# Reading a Minibinder Interface Against a CzcE Family Protein, Mutation by Mutation

The target is a CzcE family metal-binding protein from Pseudomonadota; the sequence shown may be one domain of it. The binder is a minibinder, a small single-chain protein.

Target sequence: MTPTQRAALFGSPAPVPTATRTITLASGMKYVNVNSGETVAFKAEAQTVAWTFLESIQGTSVRMSTILPDIPESQGIWVHVSRSKLLTP

Starting binder sequence: HISPWEYDPELGMYLRTARINGYDVLFARERVRDDRGRESIRGRVLVFGPGDPPRIAIVVILVPLDRDDPDRTVARVNAALLAIARAFRFQ

Folding the sequences together gives this model.
Amino acid sequence: MTPTQRAALFGSPAPVPTATRTITLASGMKYVNVNSGETVAFKAEAQTVAWTFLESIQGTSVRMSTILPDIPESQGIWVHVSRSKLLTP
Amino acid sequence: HISPWEYDPELGMYLRTARINGYDVLFARERVRDDRGRESIRGRVLVFGPGDPPRIAIVVILVPLDRDDPDRTVARVNAALLAIARAFRFQ
Repeated sequence: MTPTQRAALFGSPAPVPTATRTITLASGMKYVNVNSGETVAFKAEAQTVAWTFLESIQGTSVRMSTILPDIPESQGIWVHVSRSKLLTP
Repeated sequence: HISPWEYDPELGMYLRTARINGYDVLFARERVRDDRGRESIRGRVLVFGPGDPPRIAIVVILVPLDRDDPDRTVARVNAALLAIARAFRFQ
């Protein structure tokens, strides 16, 4: 299983301008909170990449390095994806 | 062409890979709990289409856990995911 296939469990890459907010990755950062379906830009020293998170019915947590393996600053950070508000009509 | 289920401790789920109908396929299975403590097995199948980047189809199923026979619940999820993968075609 490739890193791209693992990341696909949690969403897809997105164009940076489509992100509604930017989170700057910092040394010592332990977690970030995101919403289901949200597109978020993650700013690292060398680059900024954006990700659209899949809707998660019950929410989920994933290591950021699973989604962004090519970004060294992602190491050690958990992403908490809040449960979907759209799947509860 | 179907791998064994392998537990991934980093992701907290069981994963299986396959090649079905010419597509690469990823299966995921995990035990989940809702706000009221009710447990289910969440199964996912991801079908990767041809091309670069590939189109990706994702199907999610959520099956309530039978606490008297959890292995049967898991077996039902496994069979359902495989059936979905075998039936799937990109247009």

All structures and binding effects described here are model predictions, not experimental findings.

## The site and the starting interface

In the modelled complex, the binder lies against a short helical stretch near the start of the target (T4, Q5, R6, A8, L9 and F10), with M1 beside it. It also reaches target loop residues L54, I57 and Q58, and R83 in another loop. The surface is mixed: greasy side chains such as L9 and L54 sit among positively charged arginines.

The starting binder met both features. Its acids D8 and E10 formed salt bridges with target R6, and D35 did the same with R83. Its hydrophobic residues covered the rest: L11 lay on R6 and F10, L15 on M1, L26 on M1, Q5 and L9, L46 on A8 and L9, F48 on Q5 and A8, I58 on L54, and V32 on Q58. Binder R44 added a side-chain hydrogen bond to the backbone of L9.

Each variant below was built on the running best, the strongest predicted design up to that point, and compared with it. At the outset that was the starting binder.

## Variant 1: A28L

Per the run, A28L appears to compromise binding, so the starting binder remained the running best. A28, on the third strand of the binder, had made only slight contact with target L9. The model could not place the leucine variant reliably, so its new contacts are unknown. Leucine is much larger than alanine, and one possible reason is that there was little spare room beside L9.

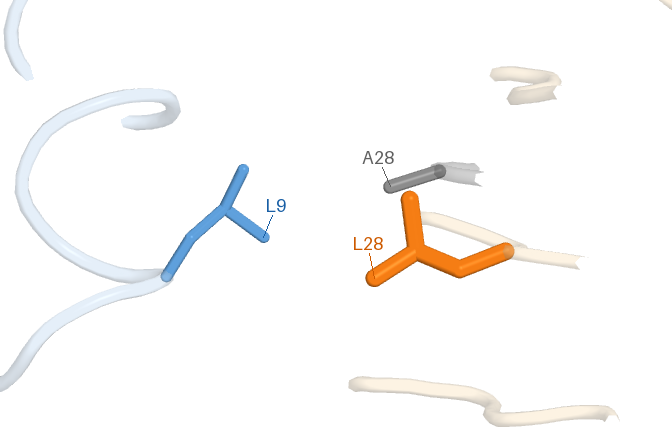
Close-up of A28L near target L9, with the old side chain in gray, the new one in orange and the target in blue. Dashes in these pictures mark polar contacts in a single prediction; a bond that most other predictions lack is treated as absent in the text.

## Variant 2: L11W and A28T

Bearing the L11W and A28T substitutions together, the binder was predicted to bind the target far less strongly, and neither was kept. L11, in a binder loop, had rested on target R6 and F10, while A28 grazed L9. Again the modelled placement was too uncertain to show what replaced those contacts. Both new side chains are bigger than the old ones, so crowding is a plausible cause, but the pair cannot say which mutation did the harm.

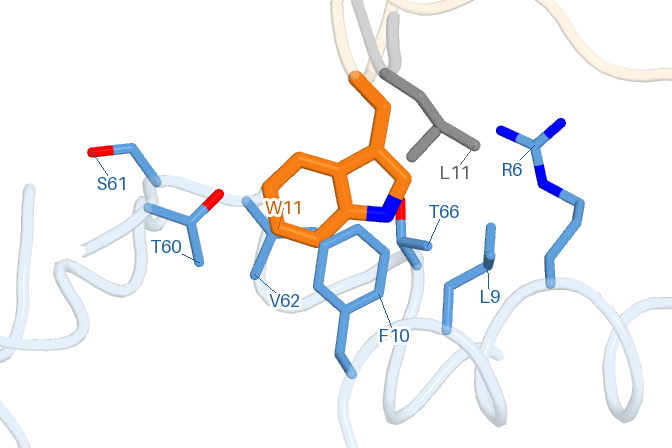
Close-up of L11W, laid onto the earlier design's pose, near target R6, L9 and F10.

## Variant 3: L46I and F48W

With L46I and F48W both engineered into this binder, the target was predicted to find it a looser partner, and the running best did not change. These neighbors on the fourth strand of the binder covered the target's helical stretch: L46 touched A8 and L9, and F48 touched Q5 and A8. No trustworthy placement emerged for the variant. Tryptophan's extra bulk may have fitted poorly, though the change at position 46 could equally have contributed.

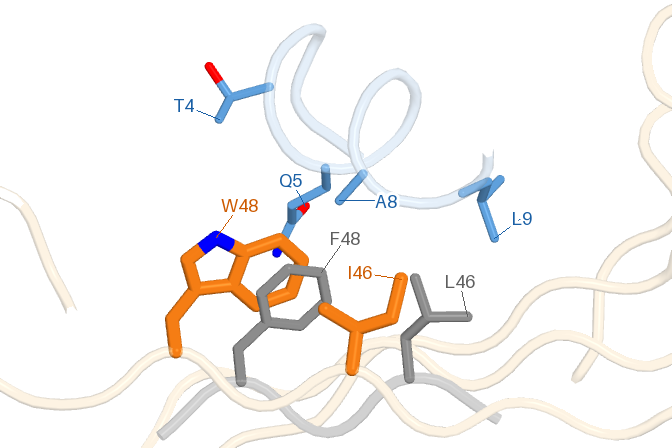
Close-up of L46I and F48W near target T4, Q5, A8 and L9.

## Variant 4: I58Y

Probably, I58Y left the binder binding the target just as tightly, and the running best kept its isoleucine. I58, on the fifth strand of the binder, lay against target L54, and tyrosine held the same contact. Tyrosine's aromatic ring can cover a greasy leucine much as isoleucine does, which may be why the exchange came out even.

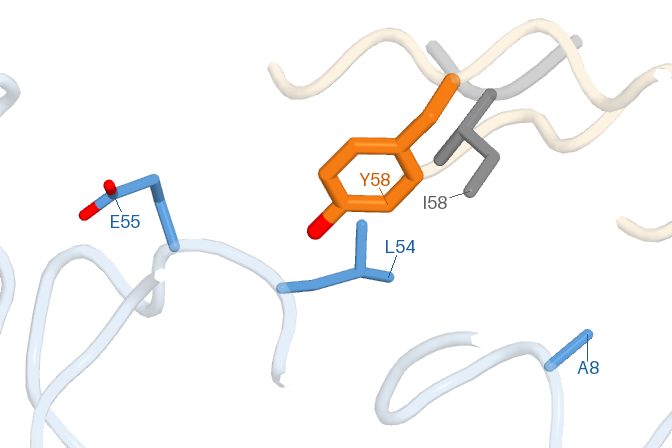
Close-up of I58Y near target A8, L54 and E55.

## Variant 5: V32Q

Per the run, V32Q appears to be neutral, and it was not carried forward. Binder V32, on the third strand, had sat against target Q58, and glutamine kept that contact. The swap gave up a hydrophobic side chain for a polar one. Since Q58 is itself polar, it may tolerate either kind of neighbor.

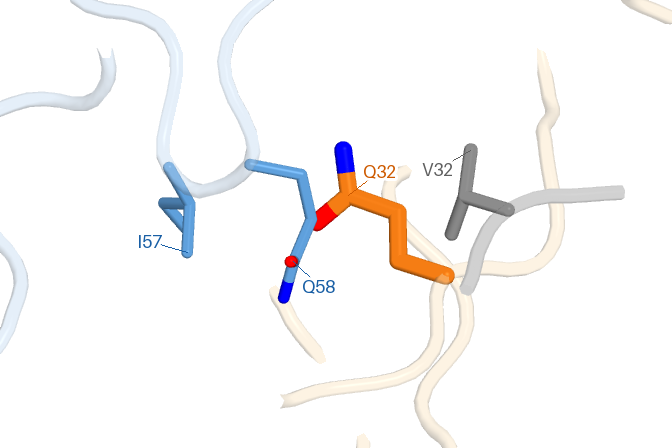
Close-up of V32Q near target I57 and Q58.

## Variant 6: D8Q

Bearing the D8Q substitution, the binder was predicted to bind the target with roughly unchanged strength, so the running best kept D8. The aspartate, on the first strand of the binder, had formed a salt bridge with target R6; uncharged glutamine could not, and it made no steady contact of its own. Elsewhere the model lost contacts from L46 to L9 and from I58 to L54. It gained V32 against I57, D35 against R83, and a hydrogen bond from the side chain of R42 to the backbone of E55. Those gains may have offset the losses.

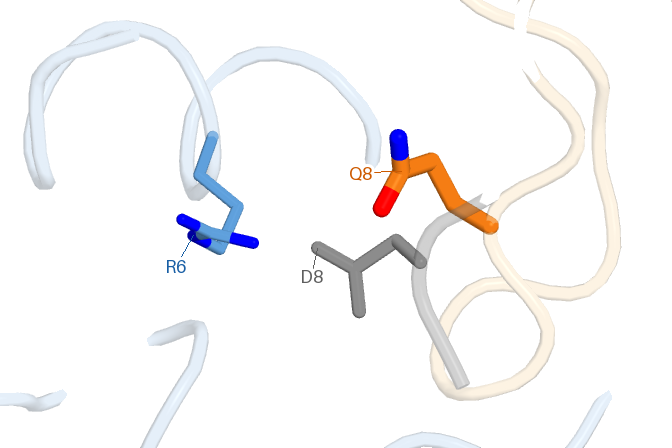
Close-up of D8Q near target R6.

## Variant 7: L62Y

With L62Y engineered into this binder, the target was predicted to find it a tighter partner. The mutation was carried forward, making this the new running best. L62, on the fifth strand of the binder, had made no steady contact with the target, whereas Y62 lay against I57. Tyrosine is larger than leucine and aromatic, so it could plausibly add hydrophobic cover where the binder had offered none.

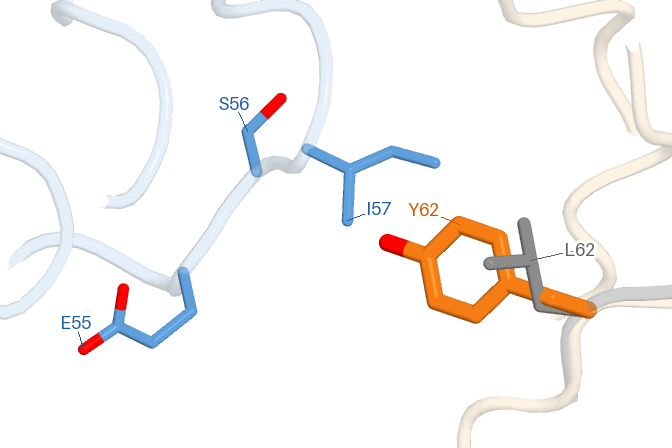
Close-up of L62Y, with the old binder laid onto the new pose, near target E55, S56 and I57.

## Variant 8: I58Y, now beside Y62

Probably, I58Y left this binder binding the target less tightly, so the running best still carried I58. The same mutation had looked neutral before Y62 was present. Y58 again touched target L54, just as I58 had, and binder D35 even gained a salt bridge with R83. These contacts do not explain the loss.

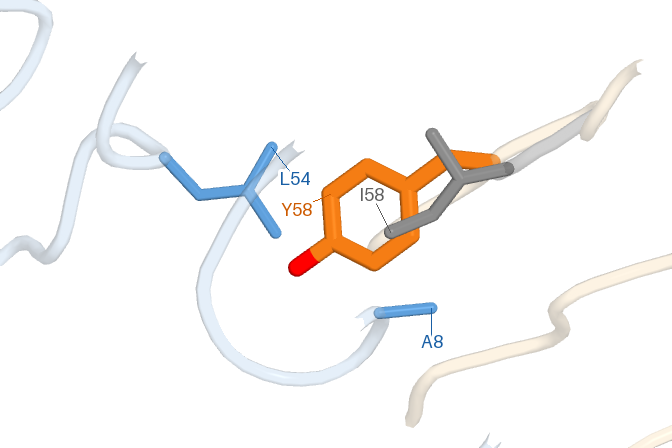
Close-up of I58Y near target A8 and L54.

## Variant 9: E10L and I58L

Per the run, E10L and I58L together appear to compromise binding, and neither was kept. In the running best, E10 formed salt bridges with both R6 and R63 of the target. L10 made no steady contact, while L58 stayed on L54. The model also lost the hydrogen bond from the backbone of binder R33 to Q58, although D35 gained a salt bridge with R83. Leucine cannot pair with arginine's charge, so E10L is a reasonable suspect, but the two mutations were not separated.

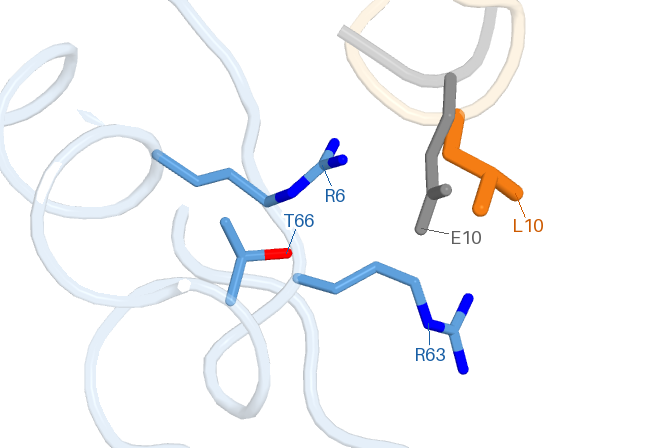
Close-up of E10L near target R6, R63 and T66.

## Variant 10: R42Q and L46F

Bearing the R42Q and L46F substitutions, the binder was predicted to bind the target more strongly, and both became part of the running best. R42, on the fourth strand of the binder, had only brushed E55 and S56; Q42 made no steady contact. F46 kept L46's contacts with A8 and L9 and added L54. Elsewhere, binder E30 gained a hydrogen bond to Q58, and D34 came to rest on P89. Phenylalanine's larger hydrophobic surface may account for the wider reach at position 46, but the pair does not show how much each mutation contributed.

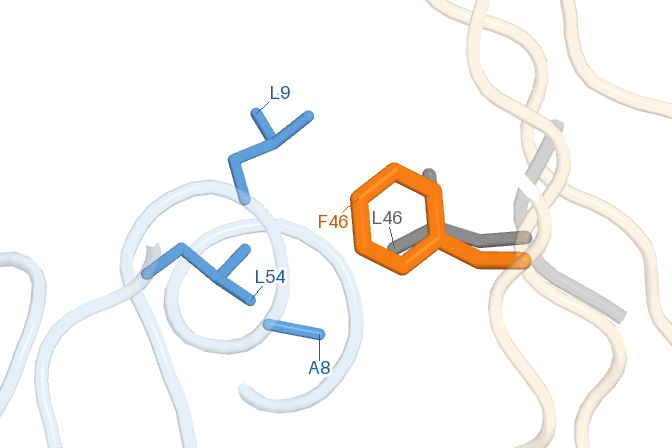
Close-up of L46F near target A8, L9 and L54.

## Variant 11: R33P

With R33P engineered into this binder, the target was predicted to find it a looser partner, and the running best retained R33. This third-strand residue had made a hydrogen bond from its backbone to target Q58. P33 touched Q58 without that bond, while the backbone of binder R31 formed one instead. The model also lost M13's contact with L9, E30's hydrogen bond to Q58 and D34's contact with P89. Proline has less backbone hydrogen-bonding capacity than other residues, which may be why the original bond disappeared.

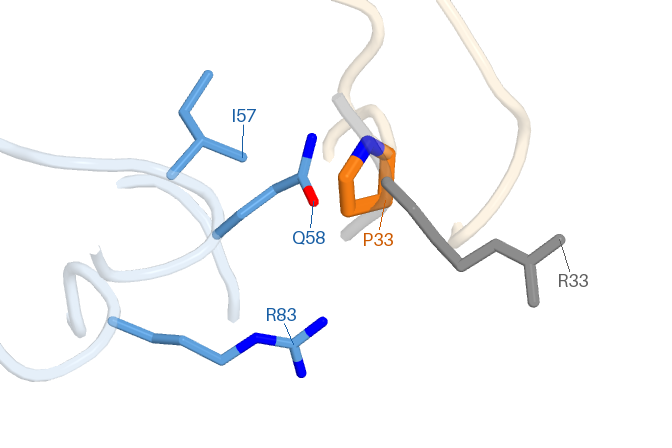
Close-up of R33P near target I57, Q58 and R83.

## Variant 12: I58Y, now beside F46, Q42 and Y62

Probably, I58Y left this binder binding the target more tightly, and the mutation joined the running best. Its immediate contact was the familiar one: I58 had touched target L54, and so did Y58. What differed was the surrounding binder, which now carried Q42 and F46, the latter also touching L54. Two aromatic side chains may cover that leucine well together, but the contacts alone do not show why this mutation fared differently in each setting.

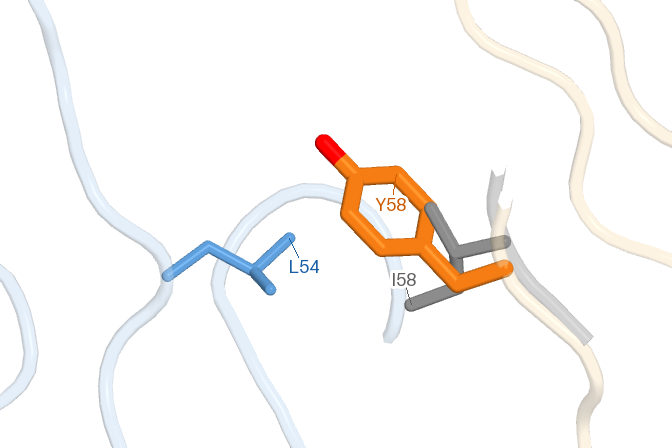
Close-up of I58Y near target L54.

## Variant 13: L26F

Per the run, L26F appears to compromise binding severely, and the running best kept its leucine. L26, on the third strand of the binder, had contacted target M1, Q5 and L9. F26 held on to M1 and Q5 but lost L9. Nearby, M13 also lost L9, and L15 lost M1. The larger phenylalanine may have been too bulky for this spot, disturbing the hydrophobic contacts around it.

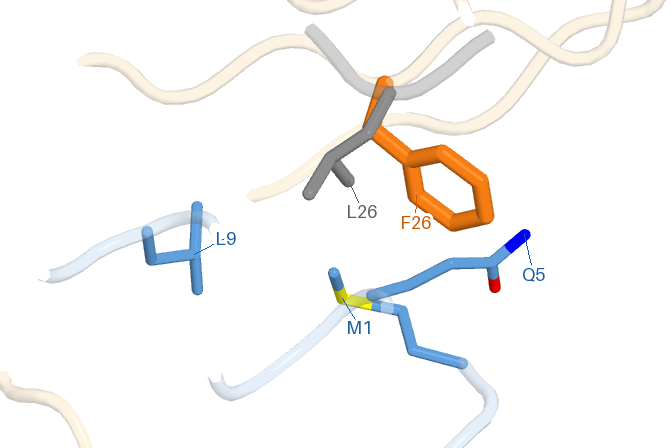
Close-up of L26F near target M1, Q5 and L9.

## Variant 14: Y58R and Y62Q

Bearing the Y58R and Y62Q substitutions, the binder was predicted to bind the target far less strongly, so both tyrosines stayed in the running best. R58 still touched target L54, but Q62 made only a glancing contact with I57, where Y62 had sat more firmly. Charged arginine and polar glutamine are both less suited than tyrosine to greasy neighbors, a likely contributor. The loss belongs to the pair, not to either mutation alone.

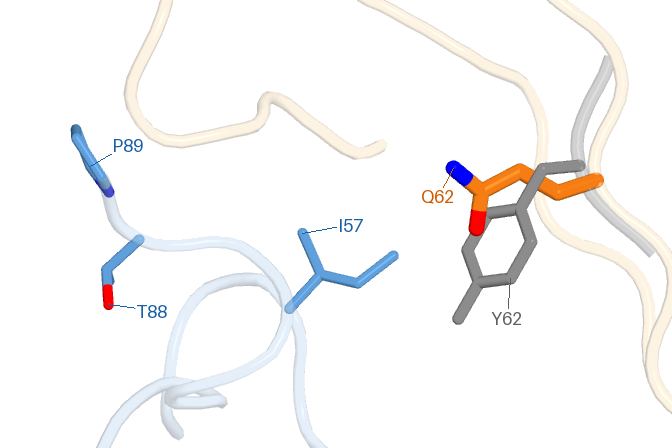
Close-up of Y62Q near target I57, T88 and P89.

## Variant 15: R33P and F46L

With R33P and F46L both engineered into this binder, the target was predicted to find it a much looser partner, and neither was kept. P33 lost the backbone hydrogen bond to target Q58 and scarcely met that residue. L46 kept A8 and L9 but gave up L54. The whole modelled pose also shifted, and contacts from M13 and L15 to L9 and from V32 to I57 were lost. Leucine's smaller side chain may explain the lost reach to L54, but the overall drop cannot be divided between the mutations.

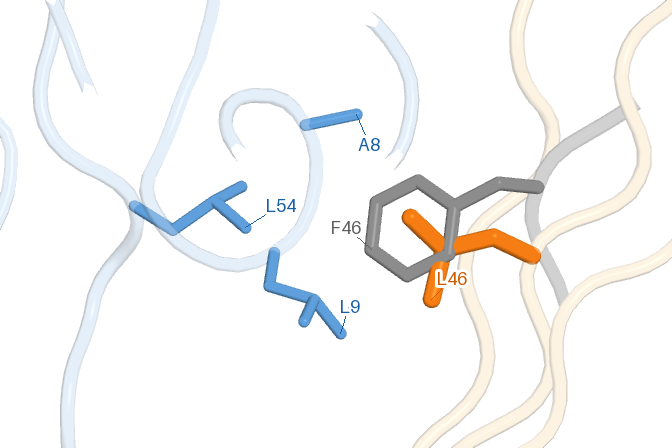
Close-up of F46L near target A8, L9 and L54.

## Variant 16: R76A

Probably, R76A left the binder binding the target about as tightly as before, and the running best was unchanged. R76 sits on the binder's helix, and neither the arginine nor the alanine made steady contact with the target. Removing a charge this far from the partner would be expected to matter little.

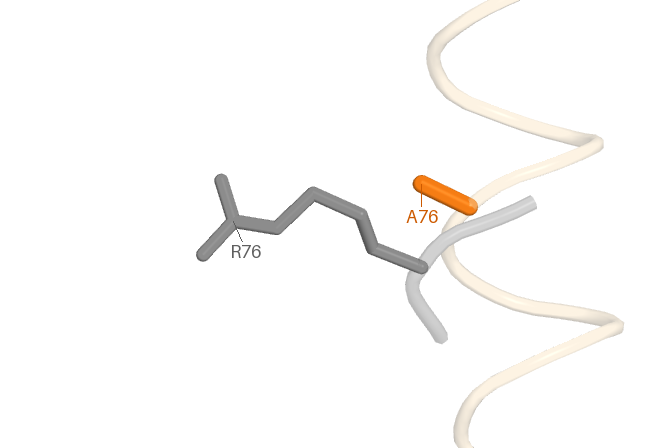
Close-up of R76A on the binder's helix, with no target residue close enough to be drawn.

## Variant 17: E30G

Per the run, E30G appears to compromise binding severely, and E30 stayed in the running best. This third-strand glutamate had only lightly touched target Q58, and glycine, which has no side chain beyond a hydrogen, made no steady contact. So slight a lost contact does not account for so large a predicted drop.

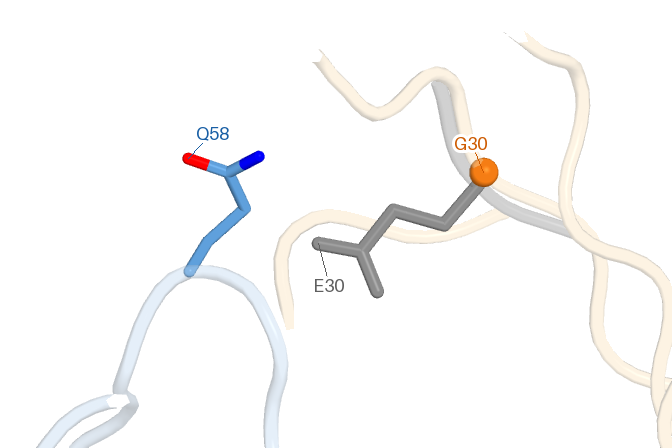
Close-up of E30G near target Q58.

## Variant 18: F46L and A79D

Bearing the F46L and A79D substitutions, the binder was predicted to bind the target far less strongly, and neither was adopted. L46 kept only A8 of the three target residues that F46 had covered, losing L9 and L54. Position 79, on the binder's helix, made no steady contact before or after. Binder P54 also lost its contact with T4. Leucine's smaller surface fits the reduced cover at position 46, but A79D cannot be cleared of a part in the result.

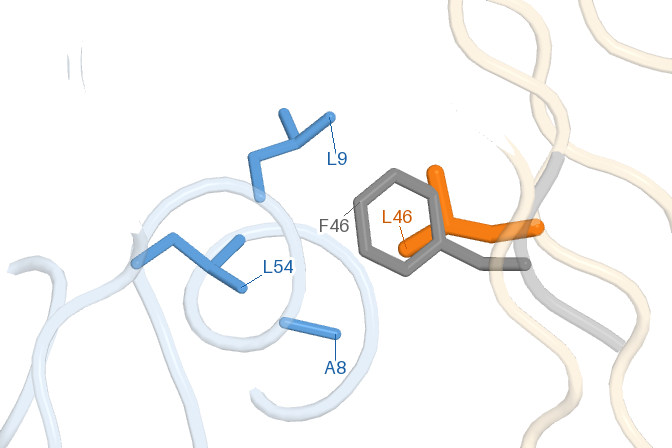
Close-up of F46L near target A8, L9 and L54.

## The final design

The overall best was the variant 12 design, which combines L62Y, R42Q, L46F and I58Y. It was predicted to bind far more strongly than the starting binder, with a confidently modelled interface.

Final binder sequence: HISPWEYDPELGMYLRTARINGYDVLFARERVRDDRGRESIQGRVFVFGPGDPPRIAYVVIYVPLDRDDPDRTVARVNAALLAIARAFRFQ

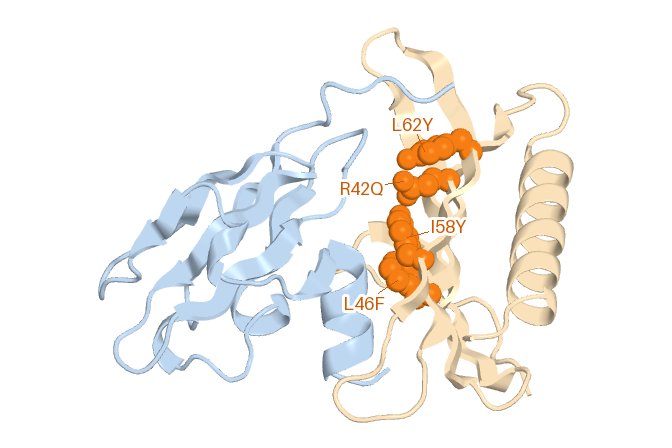
The whole final complex, with the target in pale blue, the binder in pale orange and the side chains that differ from the start as orange spheres.

## What this target wants from a binder

The predictions favor a broad hydrophobic face against the target's helical stretch and the loop around L54 and I57. Binder position 46 appears central. Phenylalanine there covered A8, L9 and L54, and both variants that returned it to leucine fell far behind, though every change at this position came with a partner. Position 62 gives the cleanest gain: tyrosine, introduced alone, reached I57. Tyrosine at position 58 is favored only in context, having looked neutral, then harmful, then helpful as the binder around it changed.

Larger is not always better. Position 26 favors leucine over phenylalanine, a result seen in isolation. Position 28 seems to favor small alanine, since leucine alone was unfavorable and threonine appeared in a losing pair. Tryptophan at positions 11 and 48 also appeared only in losing pairs, so caution is warranted there.

For the target's arginines, acidic side chains are the natural match. In the final model, D8 pairs with R6 and E10 with R63. Yet replacing D8 with glutamine was roughly neutral, so that bridge looks dispensable, at least in the starting binder. The case for E10 is suggestive only, because its replacement was tested alongside I58L.

Near Q58, the predictions favor keeping R33, whose backbone hydrogen bond was lost with proline, and E30, whose importance exceeds what its contacts explain. Position 32 tolerated either valine or glutamine in the starting binder. Changes on the helix away from the target, such as R76A, offer little expected benefit. The main things to avoid are proline at 33, glycine at 30, extra bulk at 26 or 28, and, more tentatively, swapping the tyrosines at 58 and 62 for charged or polar side chains.